Target, a YqcC family protein from Gammaproteobacteria: MTSTTPDRLYIAIAAELLDIRAEMSALQLWQSEAPCEEALASHAPFCVDTLEFTQWVQFVFLVRMHKVIEQRQPLPQSCDIAPMAEEYFKQHGGAGNALINSLRRVDDLISGRADAALKRAPLSS

Starting design, a 66-residue minibinder: QNELEELAKNAKTRFDLLEDMSFLIRKKTGSKEAAREFLEIALENGMSPEEIVELYEKFMKEVKNQ

This is the structural model for those sequences.
């Protein structure tokens, strides 16, 4: 049987992925060239040994989620990307807050907390 | 041809095309809501790449026309 995930949830996630792309572009973190296939095939969590966090988001996470949405595959049981983004941007002051907020909403949507994702207060600038 | 036809030719999947065109709407209009509405309509209706391009053209025409 295919996933019982409602269409509204896939659509809500897709809209957040669009915001993530826009926010990464605004931070000049959206790359035109992909990392090599060996870097993308890392077995380490978040490819921490071969990729910057933002490269993992763009070339691993978004690519996977596009397939999940396109094919209506089951969502992952949980998603905890936002803490990694918070750590990555700790040294950048508040510059990454919009991206962190979008990743928090994606984490909530994937992890079954859709009501919280819609009501979560954004980080201040 | 135009920028839209290039995106349609080069897209690897229907969703990649949709994402690119939604992003283009956001850039051209400054409206995150317009881009999300476009994305939602196309996904709800299971549109083909050709239908997505046609929707974009209608959407941009209506946004400009008031």
């Amino acid at each position: 049987m295919t996933s019982t995930t409602p269409d509204r949830l896939y659509i809500a996630i897709a809209a957040e992925l669009l915001d993530i792309r826009a926010e990464m572009s605004a931070l000049q973190l959206w790359q035109s060239e992909a990392p090599c296939e060996e870097a993308l095939a890392s077995h380490a969590p978040f490819c921490v040994d071969t990729l910057e966090f933002t490269q993992w988001v763009q070339f691993v996470f978004l690519v996977r989620m596009h397939k999940v949405i396109e094919q209506r595959q089951p969502l992952p049981q949980s998603c905890d990307i936002a803490p990694m983004a918070e750590e990555y941007f700790k040294q950048h002051g508040g510059a990454g807050n919009a991206l962190i907020n979008s990743l928090r909403r994606v984490d909530d949507l994937i992890s079954g907390r859709a009501d919280a994702a819609l009501k979560r207060a954004p980080l201040s600038s | 041809q135009n920028e839209l036809e290039e995106l349609a030719k080069n897209a690897k999947t229907r969703f990649d095309l949709l994402e690119d065109m939604s992003f283009l709407i956001r850039k051209k209009t400054g409206s995150k809501e317009a881009a999300r509405e476009f994305l939602e309509i196309a996904l709800e209706n299971g549109m083909s790449p050709e239908e997505i391009v046609e929707l974009y053209e209608k959407f941009m025409k209506e946004v400009k026309n008031q």

The site is helical, made up mainly of the target's stretch from Tyr10 to Ser25 together with its His66, Ile69 and Glu70. It mixes nonpolar side chains such as Ile11 and Leu18 with charged ones such as Glu16, Asp19 and Arg21. The binder meets it with its second and third helices.

Every structure and every effect on binding described here comes from computation, not experiment. Each step makes swaps in the binder's parent sequence, the best design so far, and is compared with it.

## Step 1: position 36

Arginine 36 goes to leucine. The arginine lies against target Ala15 and forms salt bridges with target Glu16 and Asp19.

The swap ranks far worse and is dropped. No reliable binding pose emerges, probably because leucine cannot pair with the acidic side chains.

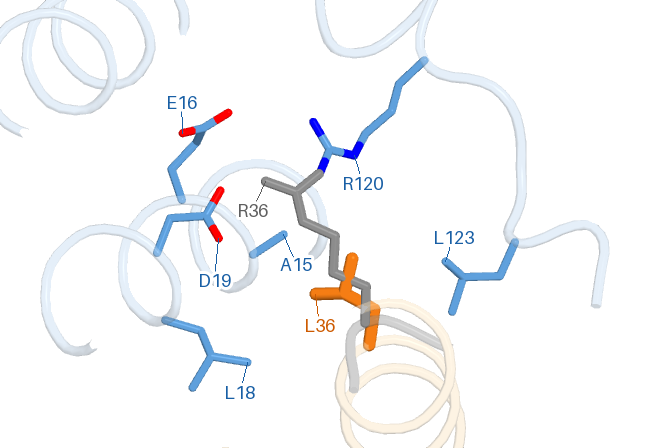
Arginine 36 to leucine near target Ala15, Glu16 and Asp19, with the old side chain gray, the new one orange and target residues blue. Only one of the repeated predictions is pictured each time, with dashes for its possible hydrogen bonds; the description keeps to bonds found in a majority of the models.

## Step 2: positions 36 and 43

Arginine 36, the partner of target Glu16 and Asp19, goes to phenylalanine. Leucine 43, which rests on target Ile11, goes to isoleucine.

Together they are expected to reduce affinity sharply, and neither is kept. The binder's placement is uncertain. Losing the arginine's charge could be enough to explain this, leaving the isoleucine's own effect unknown.

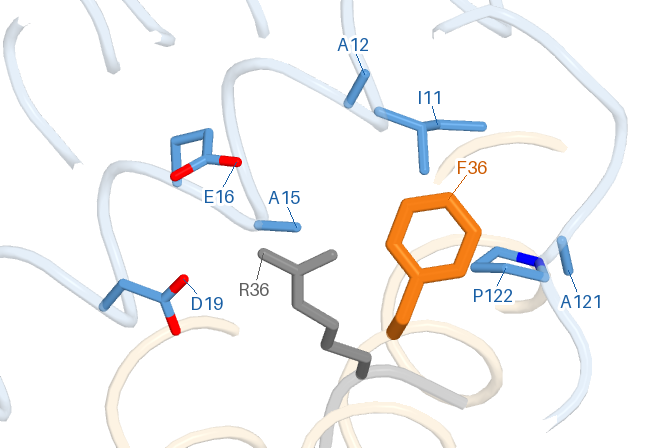
Arginine 36 to phenylalanine, with target Ala15, Glu16 and Asp19.

## Step 3: position 22

Serine 22, which sits against target Leu18, goes to alanine.

The design ranks about the same, so the parent sequence stays. Alanine also touches Leu18, suggesting that the hydroxyl adds little at this nonpolar contact.

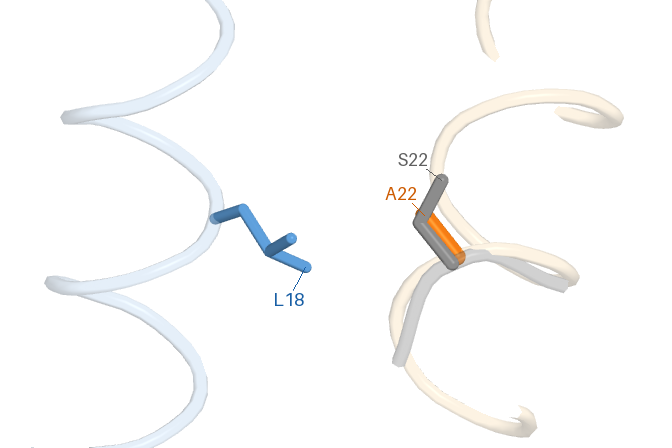
Serine 22 to alanine, beside target Leu18.

## Step 4: position 32

Lysine 32 goes to arginine. The lysine makes a salt bridge with target Asp19.

This swap is expected to enhance affinity and enters the parent sequence. Arginine keeps the bridge and also packs against Asp19, while binder Arg36 gains a hydrogen bond to the backbone of target Ala15. The broad guanidinium group probably fits the acid better, enough to outweigh the nearby positive charge of target Arg105.

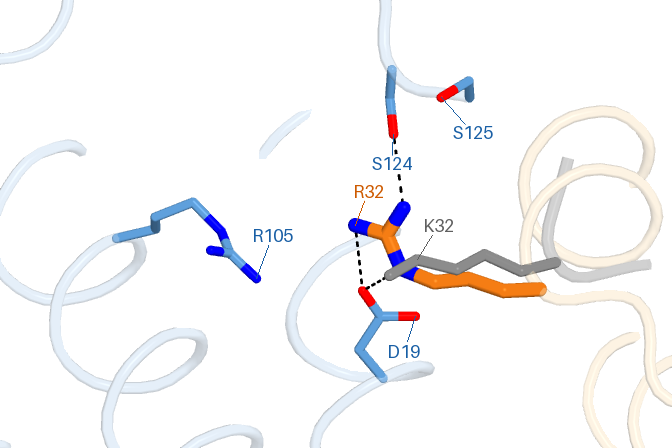
Lysine 32 to arginine, with target Asp19 and Arg105.

## Step 5: positions 23 and 33

Phenylalanine 23 goes to tryptophan, and glutamate 33 to asparagine. The phenylalanine covers target Arg21, Ala22 and Ser25; the glutamate has no lasting contact with the target.

The pair is computed to be unfavorable and is set aside. Tryptophan covers the same residues and asparagine stays clear of the target, so the contacts do not explain the loss.

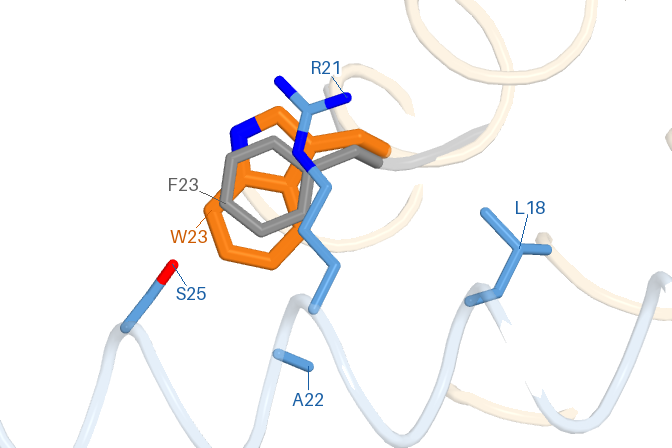
Phenylalanine 23 to tryptophan, with target Arg21, Ala22 and Ser25.

## Step 6: positions 14 and 40

Arginine 14, which only grazes target Glu70, goes to proline. Glutamate 40, which lies on target Ile11, goes to isoleucine.

The result ranks better, and both swaps carry forward. Each new residue keeps its predecessor's contact, and binder Glu19 gains a salt bridge with target Arg21. Isoleucine is plausibly a better neighbor for Ile11 than a carboxylate, and proline may suit the start of the second helix, but their contributions cannot be separated.

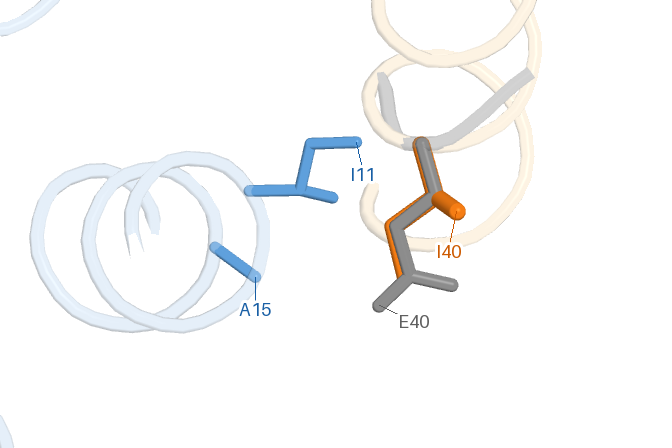
Glutamate 40 to isoleucine, with target Ile11 and Ala15.

## Step 7: positions 15 and 19

Phenylalanine 15 goes to leucine, and glutamate 19 to alanine. The phenylalanine packs against target Ala14, His66, Ile69 and Glu70, with a backbone hydrogen bond to Glu70. The glutamate touches target His66 and pairs with target Arg21.

These swaps are expected to hurt badly and are discarded. Leucine reaches only His66 and Glu70, and alanine merely rests on Arg21. The binder shifts, and its Arg26 trades target Asp19 for target Glu23. Shrinking both side chains probably leaves too little to hold this end in place.

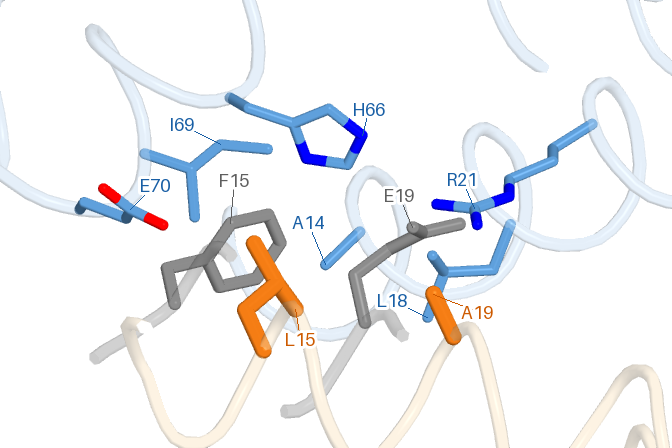
Phenylalanine 15 to leucine and glutamate 19 to alanine, with target Ala14, Arg21, His66, Ile69 and Glu70.

## Step 8: positions 15 and 35

Phenylalanine 15, seated among target Ala14, His66, Ile69 and Glu70, goes to arginine. Alanine 35, in faint contact with target Leu18, also goes to arginine.

The variant ranks far below the parent sequence and is dropped. It has no dependable pose. Either swap could be responsible, since each brings a long, charged side chain to a largely nonpolar spot.

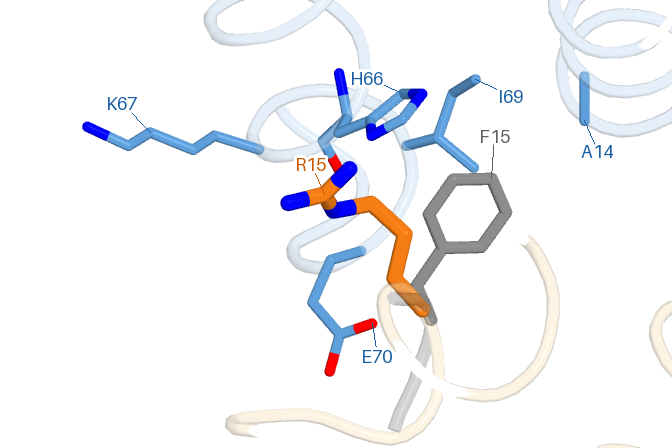
Phenylalanine 15 to arginine, overlaid on the parent's pose, with target Ala14, His66, Ile69 and Glu70.

## Step 9: positions 14, 36 and 40

Proline 14 goes to serine, arginine 36 to phenylalanine, and isoleucine 40 to methionine. On the target, the proline brushes Glu70, the arginine engages Ala15, Glu16 and Asp19, and the isoleucine lies on Ile11.

The combination is computed to be strongly unfavorable, and none of it is kept. Serine and methionine retain the old contacts. Phenylalanine packs against target Ala15, Leu18, Asp19 and Leu123, but the arginine's salt bridges and hydrogen bond are gone, as is the bridge from binder Glu19 to target Arg21. Extra packing apparently cannot replace those polar interactions.

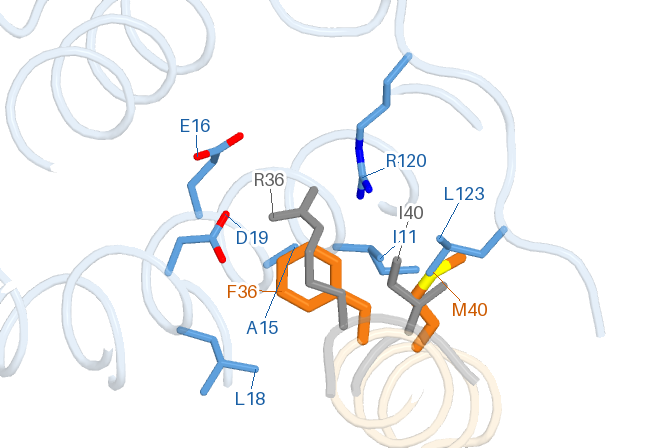
Arginine 36 to phenylalanine and isoleucine 40 to methionine, with target Ile11, Ala15, Glu16, Leu18 and Asp19.

## Step 10: positions 19, 22 and 32

Glutamate 19 goes to aspartate, serine 22 to valine, and arginine 32 to tyrosine. The glutamate meets target Arg21 and His66, and the serine target Leu18. The arginine pairs with target Asp19 and touches target Pro122 and Leu123.

Affinity is expected to fall steeply, so the parent sequence stands. The model cannot place this binder with confidence. The lost charge at 32, shorter reach at 19 and added branching at 22 could all contribute.

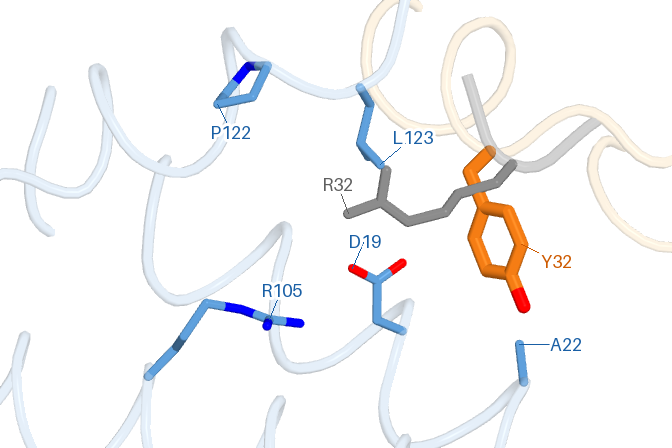
Arginine 32 to tyrosine, with target Asp19, Arg105, Pro122 and Leu123.

## Step 11: position 16

Aspartate 16, which just reaches target His66, goes to isoleucine.

The swap is computed to be roughly neutral and is not adopted. Isoleucine makes the same glancing contact, probably too marginal for its chemistry to matter much.

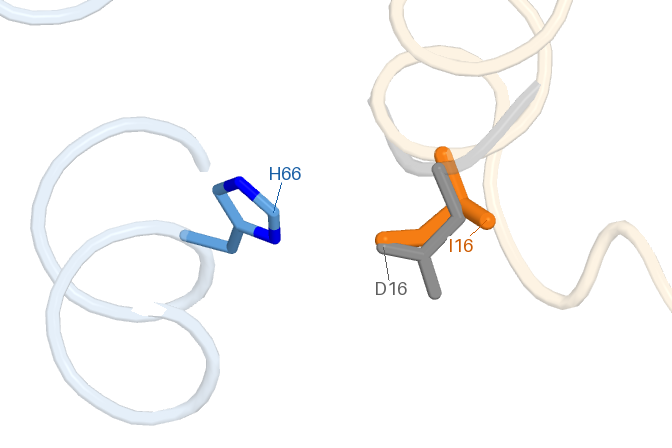
Aspartate 16 to isoleucine, beside target His66.

## Step 12: positions 36 and 44

Arginine 36 goes to alanine, and glutamate 44 to valine. The arginine engages target Ala15, Glu16 and Asp19, while the glutamate leans on target Ile11.

This design ranks much worse and is set aside. No trustworthy pose is found. Removing the arginine's salt bridges is the likely cause, so little can be said about the valine.

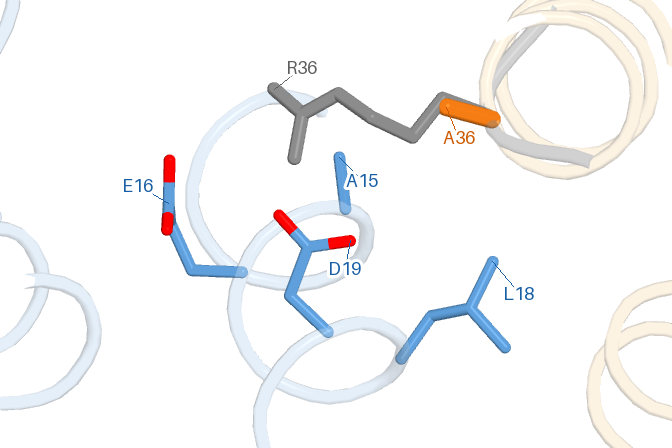
Arginine 36 to alanine, overlaid on the parent's pose, with target Ala15, Glu16 and Asp19.

## Step 13: positions 26 and 36

Arginine 26 goes to glutamine, and arginine 36 to leucine. Both arginines pair with target Asp19. Arg26 also rests on target Ala22, and Arg36 also contacts target Ala15 and Glu16.

The swaps are expected to reduce affinity greatly and are dropped. Glutamine only skims target Leu18 and Ala22, leucine keeps just the packing on Ala15, and binder Arg32 no longer packs against Asp19. The acidic patch is probably left short of positive partners.

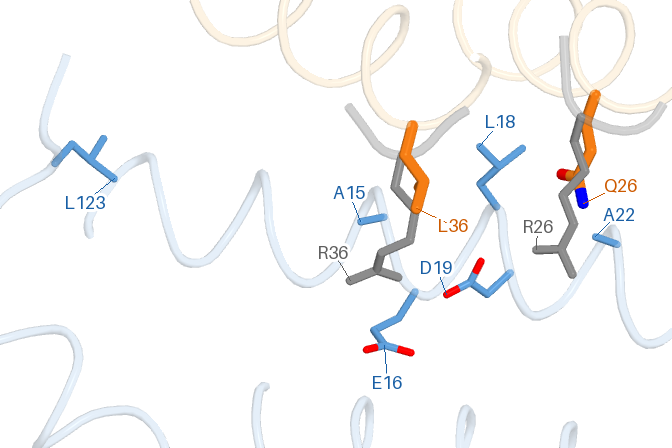
Arginine 36 to leucine and arginine 26 to glutamine, with target Ala15, Glu16, Asp19 and Ala22.

## Step 14: positions 19, 43 and 59

Glutamate 19 goes to methionine, leucine 43 to methionine, and phenylalanine 59 to arginine. The glutamate pairs with target Arg21 and touches target His66, the leucine rests on target Ile11, and the phenylalanine makes no steady contact with the target.

The set is expected to help, and all three swaps join the parent sequence. Binder Met19 gives up the salt bridge but packs against target Ala14, Leu17, Leu18 and His66. Met43 reaches target Ala14 as well as Ile11, while Arg59 stays off the interface. Fuller coverage of the nonpolar surface is the likely reason, though no swap is tested alone.

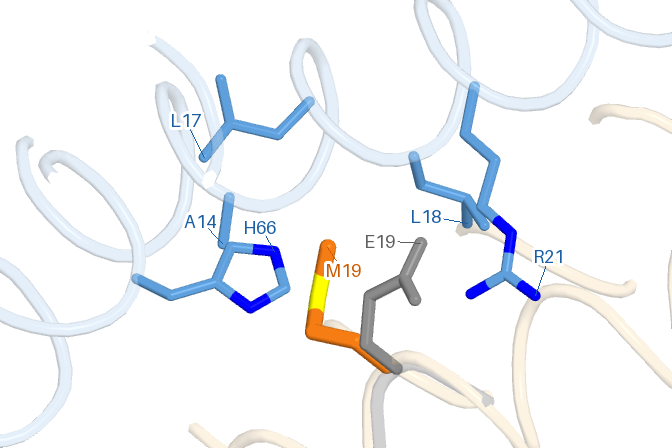
Glutamate 19 to methionine, with target Ala14, Leu17, Leu18, Arg21 and His66.

## Step 15: positions 33 and 61

Glutamate 33 goes to lysine, and lysine 61 to arginine. Neither has a persistent contact with the target.

The ranking is essentially unchanged, and the parent sequence is retained. The new side chains also stay off the interface, which probably explains why even a charge reversal matters little.

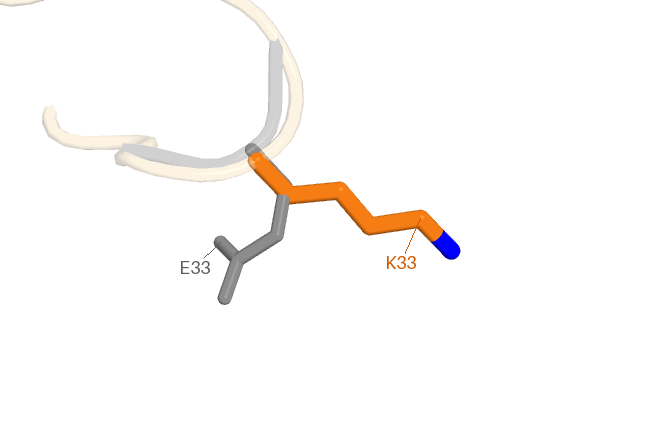
Glutamate 33 to lysine, with no target residue close enough to be drawn.

## Step 16: positions 15 and 40

Phenylalanine 15 goes to tryptophan, and isoleucine 40 to leucine. The phenylalanine sits among target Ala14, His66, Ile69 and Glu70, and the isoleucine on target Ile11.

The pair ranks worse and is not kept. Tryptophan retains the ring's contacts and hydrogen-bonds to His66, but binder Asp16 loses the hydrogen bond it makes to His66 in the current parent sequence. Binder Met19 comes away from Ala14, and leucine hardly reaches Ile11. The larger ring may disturb its neighbors, or the looser contact at 40 may be responsible.

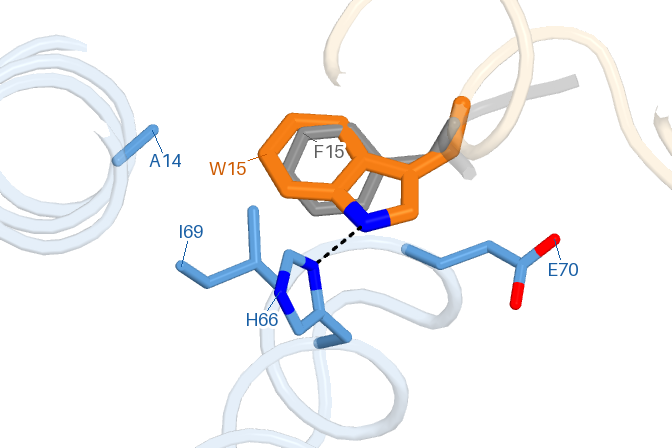
Phenylalanine 15 to tryptophan, with target Ala14, His66, Ile69 and Glu70.

## Step 17: positions 15 and 39

Phenylalanine 15 goes to lysine, and leucine 39 to proline. The phenylalanine contacts target Ala14, His66, Ile69 and Glu70, and the leucine covers target Ala14, Ala15 and Leu18.

The swaps are computed to be highly unfavorable and are discarded. No convincing pose remains. Lysine probably cannot stand in for the ring, and proline is likely to distort the third helix.

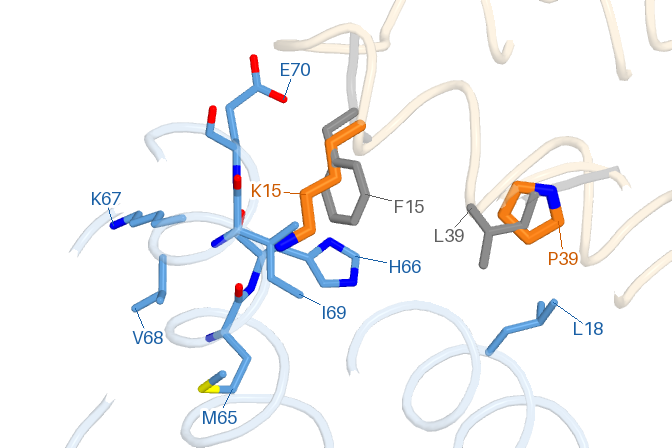
Phenylalanine 15 to lysine and leucine 39 to proline, overlaid on the parent's pose, with target Leu18, His66, Ile69 and Glu70.

## What the predictions favor

The best design comes from step 14 and carries Pro14, Met19, Arg32, Ile40, Met43 and Arg59. It ranks far better than the start, and its interface is predicted with confidence.

Final sequence: QNELEELAKNAKTPFDLLMDMSFLIRKKTGSREAAREFLIIAMENGMSPEEIVELYEKRMKEVKNQ

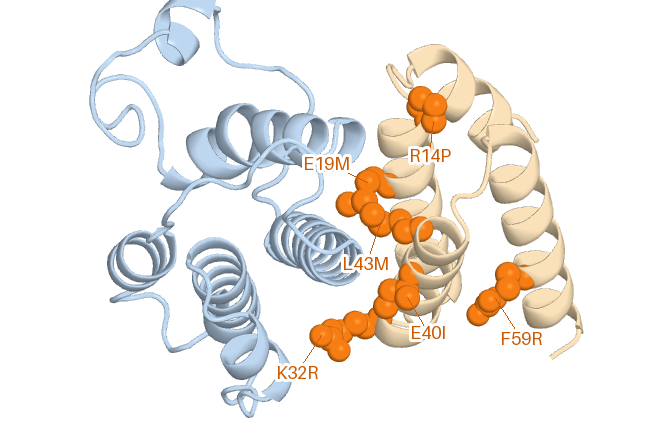
The final complex, with the target pale blue, the binder pale orange and side chains that differ from the start as orange spheres.

The predictions favor positive charge at the target's Glu16 and Asp19, supplied by binder Arg26, Arg32 and Arg36. The evidence is clearest at 36, where every design lacking the arginine ranks far worse, and at 32, where arginine outranks lysine.

Beside that patch, they favor nonpolar side chains over target Ile11, Ala14, Ala15, Leu17 and Leu18, here binder Met19, Leu39, Ile40 and Met43. Binder Phe15 fits against target His66, Ile69 and Glu70, and binder Phe23 against target Arg21, Ala22 and Ser25. Every design replacing either ring ranks lower, although each also carries another swap. At binder position 22, serine and alanine serve about equally.

The changes to avoid are uncharged residues facing the acidic patch, smaller, larger or charged substitutes for Phe15, and probably proline within the third helix.